Researcher: The target is NAD(P)H dehydrogenase (quinone) from Acidithiobacillus ferrooxidans.

Target sequence: MSRILVLYHSLWGHVEQMAEAEAEGARSVSGIQVDVRRVPETMPAETLAAVHAKTHQAAPEAHPDDLANYDGIIFGTPTRFGNMTGQMRNFLDRTGNLWQEGRLVGKVGSVFVSTATQHGGQETTLTSFHTFLFHQGMLVVGVPYSCTELMNMDEISGGTPYGASTMSKGDGSRQPSANELTIARFQGRHVAEITRKLFG

Starting minibinder: SEEEEREETNKEIRRMTEIMRDIIKIMRKIMKRDEEDSPYILRLAKEILMELMMNVRQLLKNKPVDDDVADEAYEVLDEADEALDEVEEYLNS

In silico complex, binder last:
């Protein structure tokens, strides 16, 4: 049975919802086991309260060594200035032993993100994250255009061929749309199908 | 309508300024504690505050807003600017 990890950091819960959609999509593929985990939070509880963070998230925390137990990994992060969050970066900075031992080489990697605004770095964060995947030797998988929701011009929507994305607005009040969640499910299924072909 | 847009904008600004006030307060508390991890936590909080400030300024410039909401938002923006100056001085000390 091929194993997929959905690994995410979420401050206000938007990436958490996208992660659930990614996992739902991946679980739709027979012969696939899916775990959902979050990277450890690095801000103390009082600071999390001050930023109005969603502190109760059902997914258990991951340890960097856990990544080696999976055949495919789908990473999710909010955007900070076109990059992943400090919490995600801190987690990935602890993967040096995995890199040295080649433990992720040939495994499937994919990414999804959130931004506050339409042009707030959806694709730049995805593509900058891909550089980490390449350095680990992973097979980078995006969202193919057979996902017709990528072409939706009837509403403001995240995308993208580089990975699923959602927009939260500056105050976090916008939740992932049905279009955005469908793209995330598609991505999860697509990653799972490829992972099964390679490791199943 | 313009009235519906103004009401939505008022709500967005109030939510963001509430969060901004809480962040300003915690940043000052963290600086007073002056602990080994204070600089790291301040940098993370600063990023969130700066994004909120940018979003509030954009709404104030581009959308209809009630006068009392705008006045309050400018006061919070000024306080945030002061807090960011304090944090920058602390981090460079």
């Amino acid at each position: 049975m091929s194993r997929i990890l959905v690994l995410y950091h979420s401050l206000w819960g938007h990436v958490e919802q996208m992660a659930e959609a990614e996992a739902e999509g991946a679980r739709s593929v027979s012969g696939i086991q899916v775990d959902v985990r979050r990277v450890p939070e690095t801000m103390p509880a009082e600071t999390l309260a001050a930023v109005h963070a969603k502190t109760h998230q059902a997914a258990p925390e991951a340890h960097p060594d856990d990544l080696a137990n999976y055949d495919g990994i789908i990473f999710g992060t909010p955007t900070r200035f076109g990059n992943m969050t400090g919490q995600m970066r801190n987690f990935l900075d602890r993967t040096g032993n995995l890199w040295q031992e080649g433990r992720l080489v040939g495994k499937v990697g994919s990414v999804f993100v959130s931004t506050a605004t339409q042009h707030g770095g959806q694709e730049t964060t995805l593509t900058s994250f891909h550089t980490f995947l390449f350095h680990q030797g992973m097979l980078v998988v995006g969202v193919p255009y057979s996902c017709t929701e990528l072409m939706n011009m009837d509403e403001i929507s995240g995308g993208t061929p580089y990975g699923a994305s959602t927009m939260s607005k500056g105050d976090g009040s916008r939740q992932p749309s049905a279009n955005e969640l469908t793209i995330a499910r598609f991505q999860g299924r697509h990653v799972a199908e490829i992972t099964r072909k390679l490791f199943g | 309508s313009e009235e519906e847009e103004r009401e939505e904008t008022n709500k967005e600004i109030r939510r963001m300024t509430e969060i901004m006030r809480d962040i300003i307060k915690i940043m000052r508390k963290i600086m007073k504690r002056d602990e080994e991890d204070s600089p790291y936590i301040l940098r993370l909080a600063k990023e969130i505050l700066m994004e909120l400030m940018m979003n509030v300024r954009q709404l104030l410039k581009n959308k209809p807003v009630d006068d009392d909401v705008a006045d309050e938002a400018y006061e919070v923006l000024d306080e945030a600017d002061e807090a960011l100056d304090e944090v920058e001085e602390y981090l460079n000390s």

Modeller: All structures and outcomes here come from predictions, not from measurements of binding.

Researcher: What does E36P/L52F do to the binder?

Modeller: Computed binding stays about level, so the parent sequence stands. On helix 2, Leu52 only grazes target Trp12 and Gly170, whereas Phe52 rests against Trp12. Binder Ile48 also picks up target Trp12 and Met43, yet these contacts bring no net gain. Loop position 36 has no lasting contact either way.

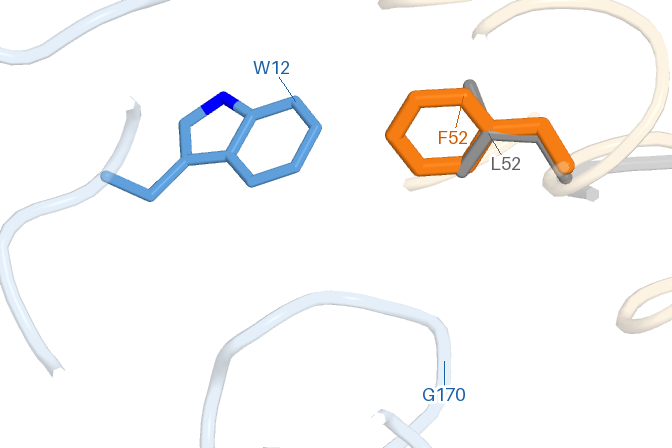
L52F is shown with the old side chain in gray, the new one in orange, and target Trp12 and Gly170 in blue. Only one of the repeated predictions is pictured each time, with dashes for its possible hydrogen bonds; the text goes by what most predictions agree on, which may be fewer bonds.

Researcher: And I19Y/I26L, on helix 1?

Modeller: That mutant is far inferior by the score. In the parent sequence, Ile19 lies against target Val51 and His52, and Ile26 against Glu46 and Ala50. The mutant cannot be placed reliably, so its contacts are unknown. Tyrosine may be too bulky at 19, but either swap could be responsible.

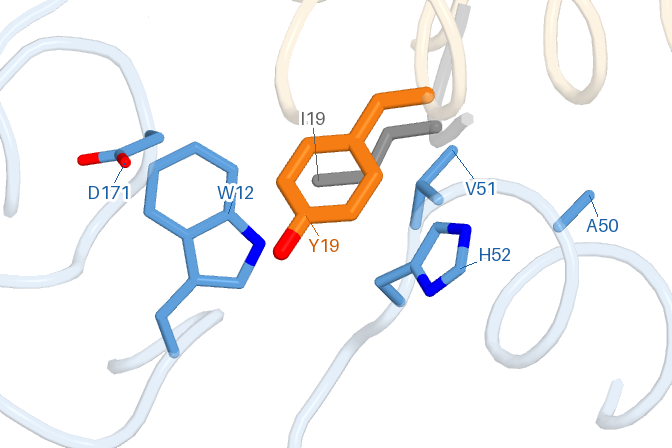
I19Y is shown with target Trp12, Ala50, Val51, His52 and Asp171.

Researcher: What about I26E/Y40H?

Modeller: The modelled interface improves, and this becomes the parent sequence. Glu26 still touches target Glu46 and Ala50, and adds hydrogen bonds to Thr47 and its backbone, which isoleucine's side chain cannot make. On helix 2, His40 keeps tyrosine's packing and hydrogen bond with target Thr42. Binder Lys29 loses its salt bridge to Glu46. The new bonds may outweigh that loss, though neither swap is tested alone.

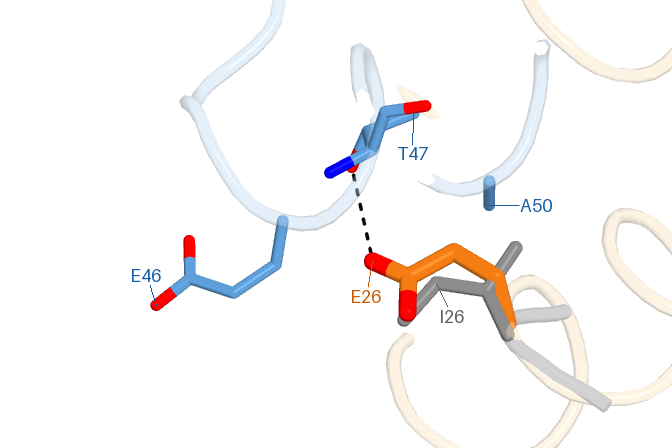
I26E is shown with target Glu46, Thr47 and Ala50.

Researcher: How does E12H/R15Y/I41Q fare?

Modeller: It is predicted to diminish binding sharply, and no trustworthy complex emerges. The swaps remove Glu12 and Arg15, which form salt bridges with target Lys169 and Asp171 respectively, and Ile41, which sits against target Pro44 and Thr47. Giving up both charge pairing and a hydrophobic contact is plausibly too costly.

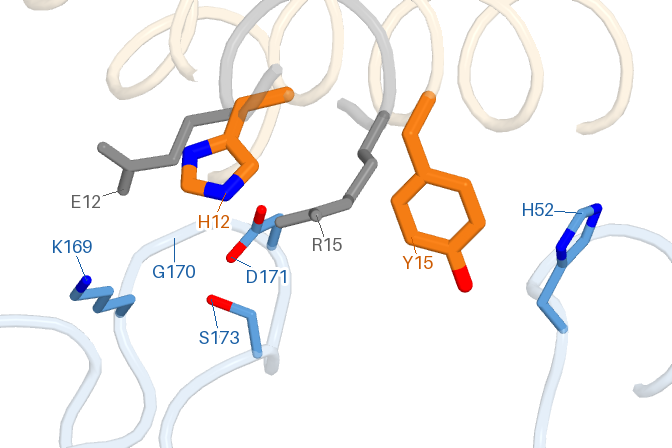
E12H/R15Y is shown with target residues including Lys169, Gly170 and Asp171.

Researcher: And R33E/A73G, on helices 1 and 3?

Modeller: The score hardly moves, and neither swap is kept. Neither position holds a steady target contact in this parent sequence or the mutant. Binder Arg15 gains a hydrogen bond to target Ser173, without evident benefit.

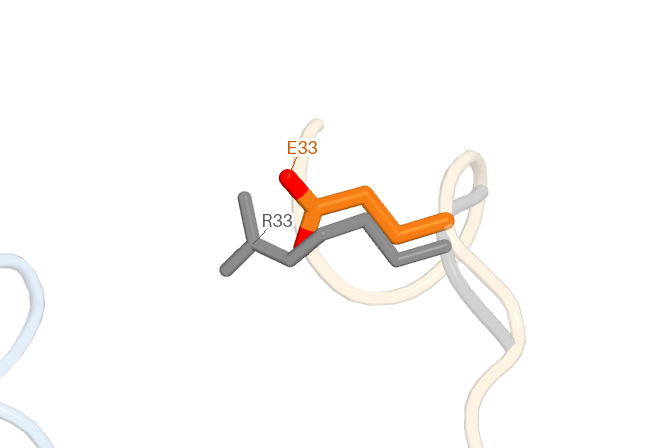
R33E is shown with no target residue close enough to draw.

Researcher: What happens with H40F/A45L, on helix 2?

Modeller: Computed binding goes down. Phe40 touches target Thr42 and Asn90 but cannot make histidine's hydrogen bond. Leu45 reaches target Thr47, which alanine does not, while binder Ile41 loses Thr47 and Ile48 loses target Leu11 and Val51. The missing bond or the shifted packing could explain the decline.

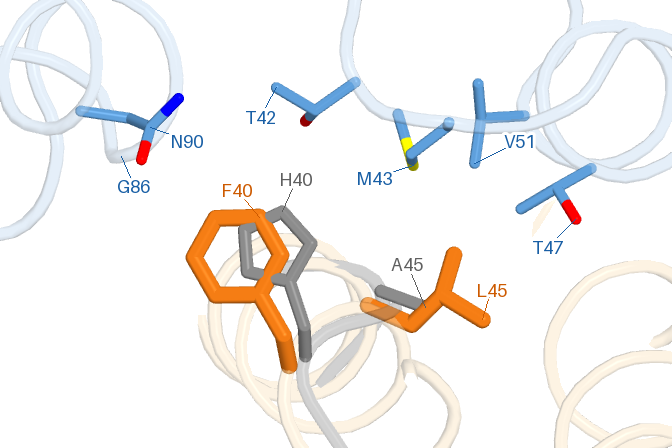
H40F/A45L is shown with target residues including Thr42, Thr47 and Asn90.

Researcher: And R15K/L52F?

Modeller: This pair is expected to help, and both swaps join the parent sequence. Lys15 stays against target Asp171, though without arginine's salt bridge. Phe52 and binder Ile48 both gain contact with target Trp12. Covering that aromatic ring looks favorable, but L52F gives no gain alongside E36P in the starting design, so it cannot take sole credit.

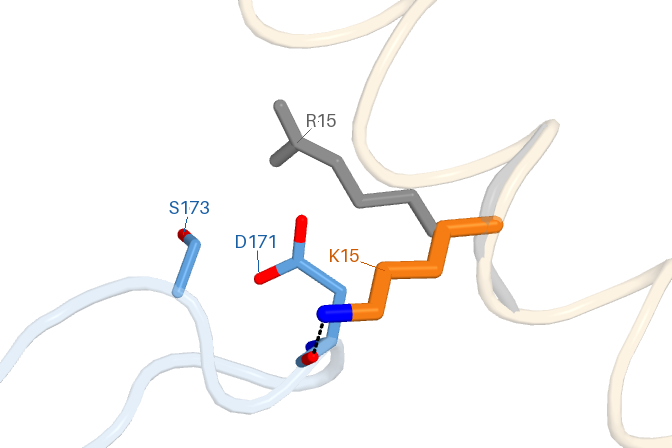
R15K is shown with target Asp171 and Ser173.

Researcher: What do two tyrosines on helix 2 do, L44Y/E47Y?

Modeller: The modelled interface deteriorates badly. Leu44 fits against target Met43, Gly86 and Gln87, while Tyr44 keeps Met43 but trades the others for Thr47. Tyr47 retains glutamate's contact with target Phe81 and adds Arg80. Binder His40 loses its hydrogen bond, and Lys15 and Met16 lose target Asp171 and Gly170 respectively, suggesting that the rings push the binder out of position.

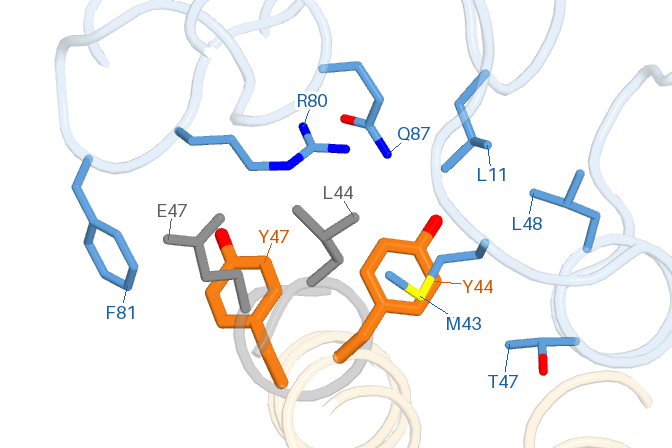
L44Y/E47Y is shown with target residues including Met43, Thr47, Arg80 and Phe81.

Researcher: Further along that helix, I48Y/N55S?

Modeller: Computed binding drops steeply, with no dependable placement of the mutant. In the parent sequence, Ile48 nestles among target Trp12, Met43 and Val51, and Asn55 touches Gly170. That hydrophobic patch may lack room for tyrosine, and serine may be too short at 55.

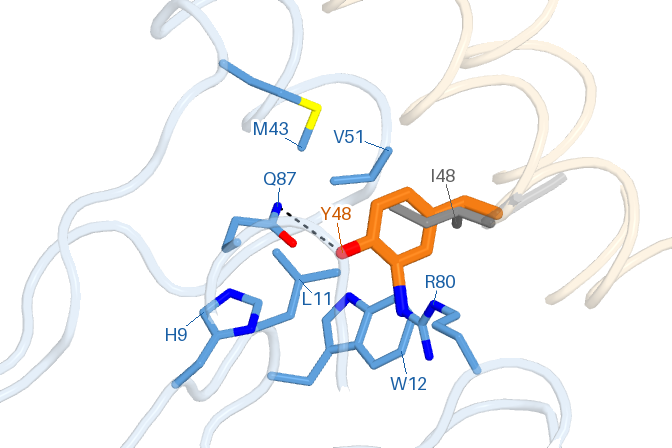
I48Y is shown with target residues including Leu11, Trp12, Met43 and Val51.

Researcher: How about D22F/E26H/H40Y?

Modeller: It is expected to hurt a great deal. Phe22 touches target Ala50 and His52 but lacks aspartate's hydrogen bond to His52. His26 still bonds to target Thr47, though no longer to its backbone, and Tyr40 preserves the Thr42 bond. Binder Glu18 also loses His52, and Leu44 loses target Gln87. Poorer hydrogen bonding along helix 1 is one possible cause.

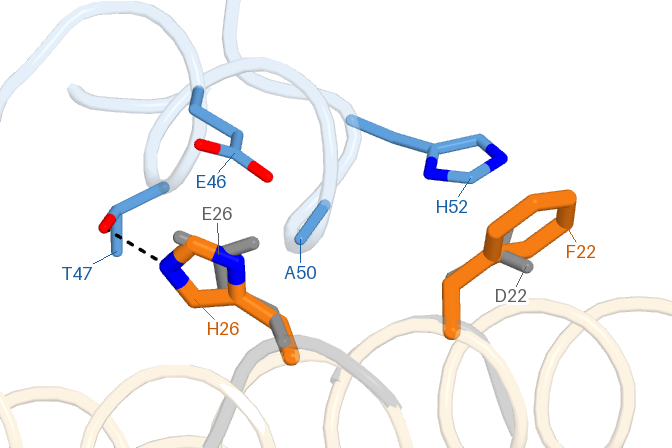
D22F/E26H is shown with target Glu46, Thr47, Ala50 and His52.

Researcher: And E36P/E72A?

Modeller: Predicted binding is essentially unchanged, so the parent sequence stays. These loop and helix 3 positions do not engage the target before or after the swaps.

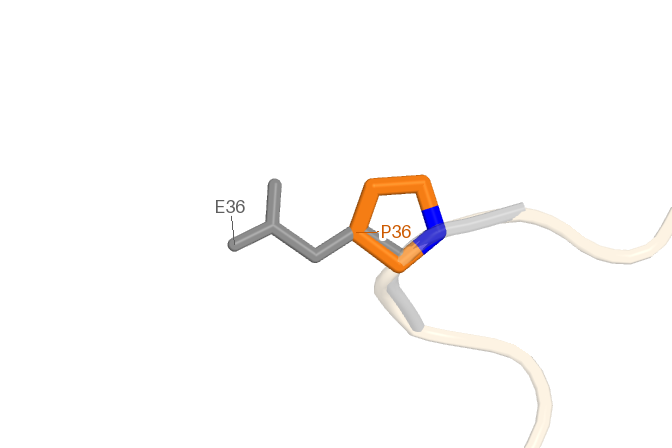
E36P is shown with no target residue within drawing range.

Researcher: What comes of E26V/A45L?

Modeller: It roughly ties by the score and is not carried forward. Val26 keeps target Glu46 and Ala50 but gives up Thr47 and its hydrogen bonds. Leu45 newly reaches target Met43 and Thr47, binder Lys15 bonds to target His52, and binder Glu47 meets Arg80. These gains may compensate, so the Glu26 bonds do not appear indispensable.

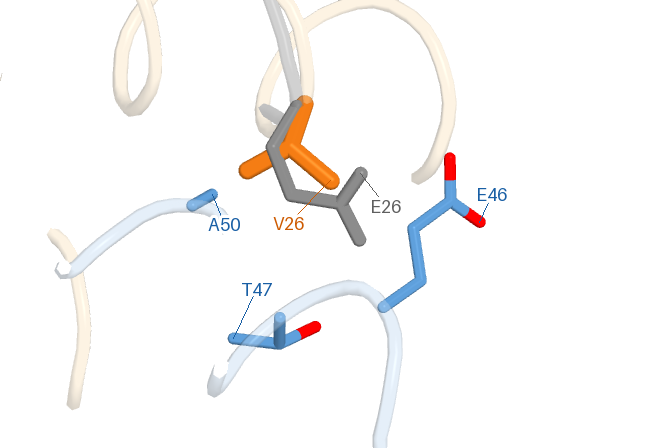
E26V is shown with target Glu46, Thr47 and Ala50.

Researcher: And K32A/E72A?

Modeller: The modelled interface is about as good as before, and neither swap is adopted. These charged residues on helices 1 and 3 have no persistent target partner, nor do the alanines.

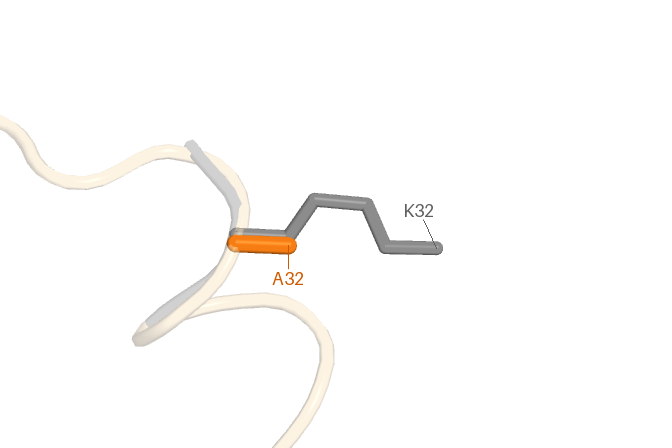
K32A is shown with no target residue near enough to include.

Researcher: What does K15H/I19L do?

Modeller: It is predicted to diminish binding greatly. His15 adds a hydrogen bond to target Asp171, but Leu19 loses target Val51 and retains only His52. Binder Glu12 exchanges its Lys169 salt bridge for a bond to the target's Gly170 backbone, while Glu18 and Asp22 lose packing against His52 and Ala50 respectively. Isoleucine's branching may matter at 19, although the swaps are not separated.

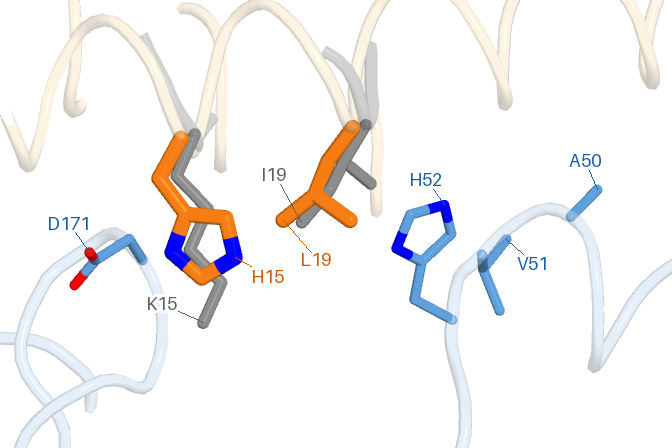
K15H/I19L is shown with target Ala50, Val51, His52 and Asp171.

Researcher: And I23L/E26Y, also on helix 1?

Modeller: By the score, this mutant is markedly inferior. Leu23 touches target Val51 as isoleucine does. Tyr26 keeps glutamate's packing partners and a bond to target Thr47, but loses the bond to its backbone. Binder Glu12 gains a backbone bond to target Gly170. These modest changes do not explain so large a fall.

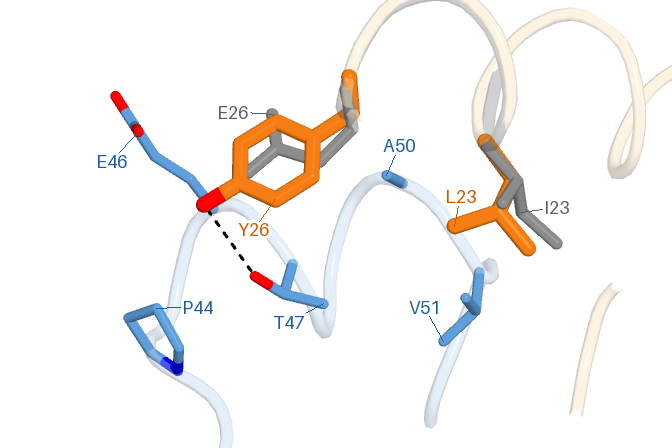
I23L/E26Y is shown with target Pro44, Glu46, Thr47, Ala50 and Val51.

Researcher: How does I23A/I41Y/L44T come out?

Modeller: Computed binding goes far down, and the mutant's placement is too uncertain to assign contacts. In the parent sequence, Ile23 covers target Val51, Ile41 covers Pro44 and Thr47, and Leu44 covers Met43, Gly86 and Gln87. Shrinking two of these side chains while enlarging the other probably spoils the hydrophobic fit.

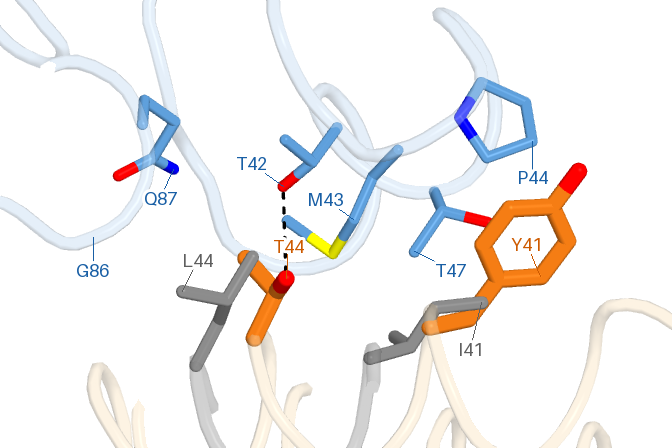
I41Y/L44T is shown with target residues including Met43, Pro44, Thr47 and Gln87.

Researcher: What about K11A/K25P/E79A?

Modeller: It is predicted to boost binding slightly and becomes the parent sequence. Lys11 only brushes target Asp171, and Ala11 has no steady contact. Positions 25 and 79, on helices 1 and 3, have none before or after. The contacts do not explain the gain, and proline usually strains a helix.

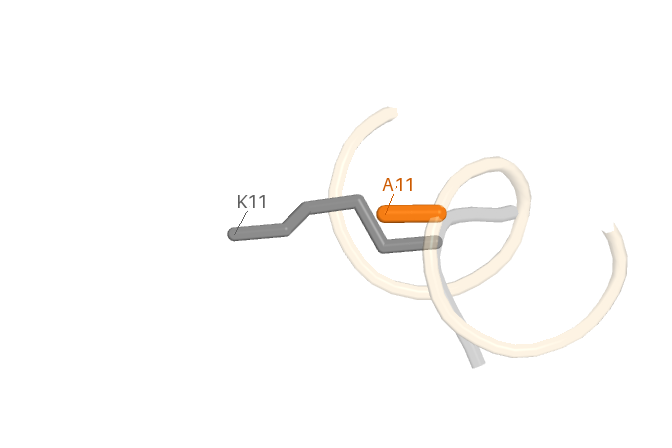
K11A is shown with no target residue close enough to draw.

Researcher: Which design is best overall?

Modeller: That one, carrying K11A/R15K/K25P/I26E/Y40H/L52F/E79A. It is far superior to the start by the score, and its interface is confidently predicted.

Final sequence: SEEEEREETNAEIRKMTEIMRDIIPEMRKIMKRDEEDSPHILRLAKEILMEFMMNVRQLLKNKPVDDDVADEAYEVLDAADEALDEVEEYLNS

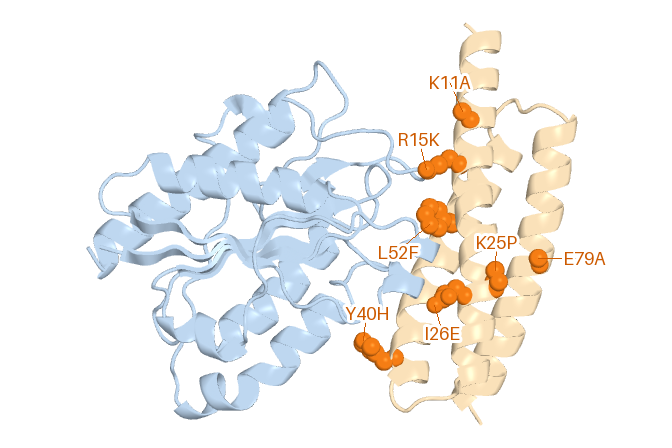
The final complex is shown with the target in pale blue, the binder in pale orange, and side chains that differ from the start as orange spheres.

Researcher: So what does this target want from a binder?

Modeller: The predictions favor aliphatic side chains at the center: binder Ile19, Ile23 and Ile48 around target Val51, and Ile41 and Leu44 over target Pro44 and Met43. Binder Phe52 is accommodated against target Trp12.

Around that center, they favor hydrogen bonds from binder Asp22 to target His52, Glu26 to Thr47, and His40 to Thr42, although valine at 26 is tolerated alongside Leu45. Binder Glu12 pairs with Lys169 in a target loop whose Gly170 and Asp171 are covered by Lys15, Met16 and Asn55.

They disfavor aromatic rings at binder positions 19, 22, 26, 41, 44 and 48, and even mutants with leucine at 19 or 23 fare poorly. Because every mutant combines swaps, these preferences for individual positions remain inferences.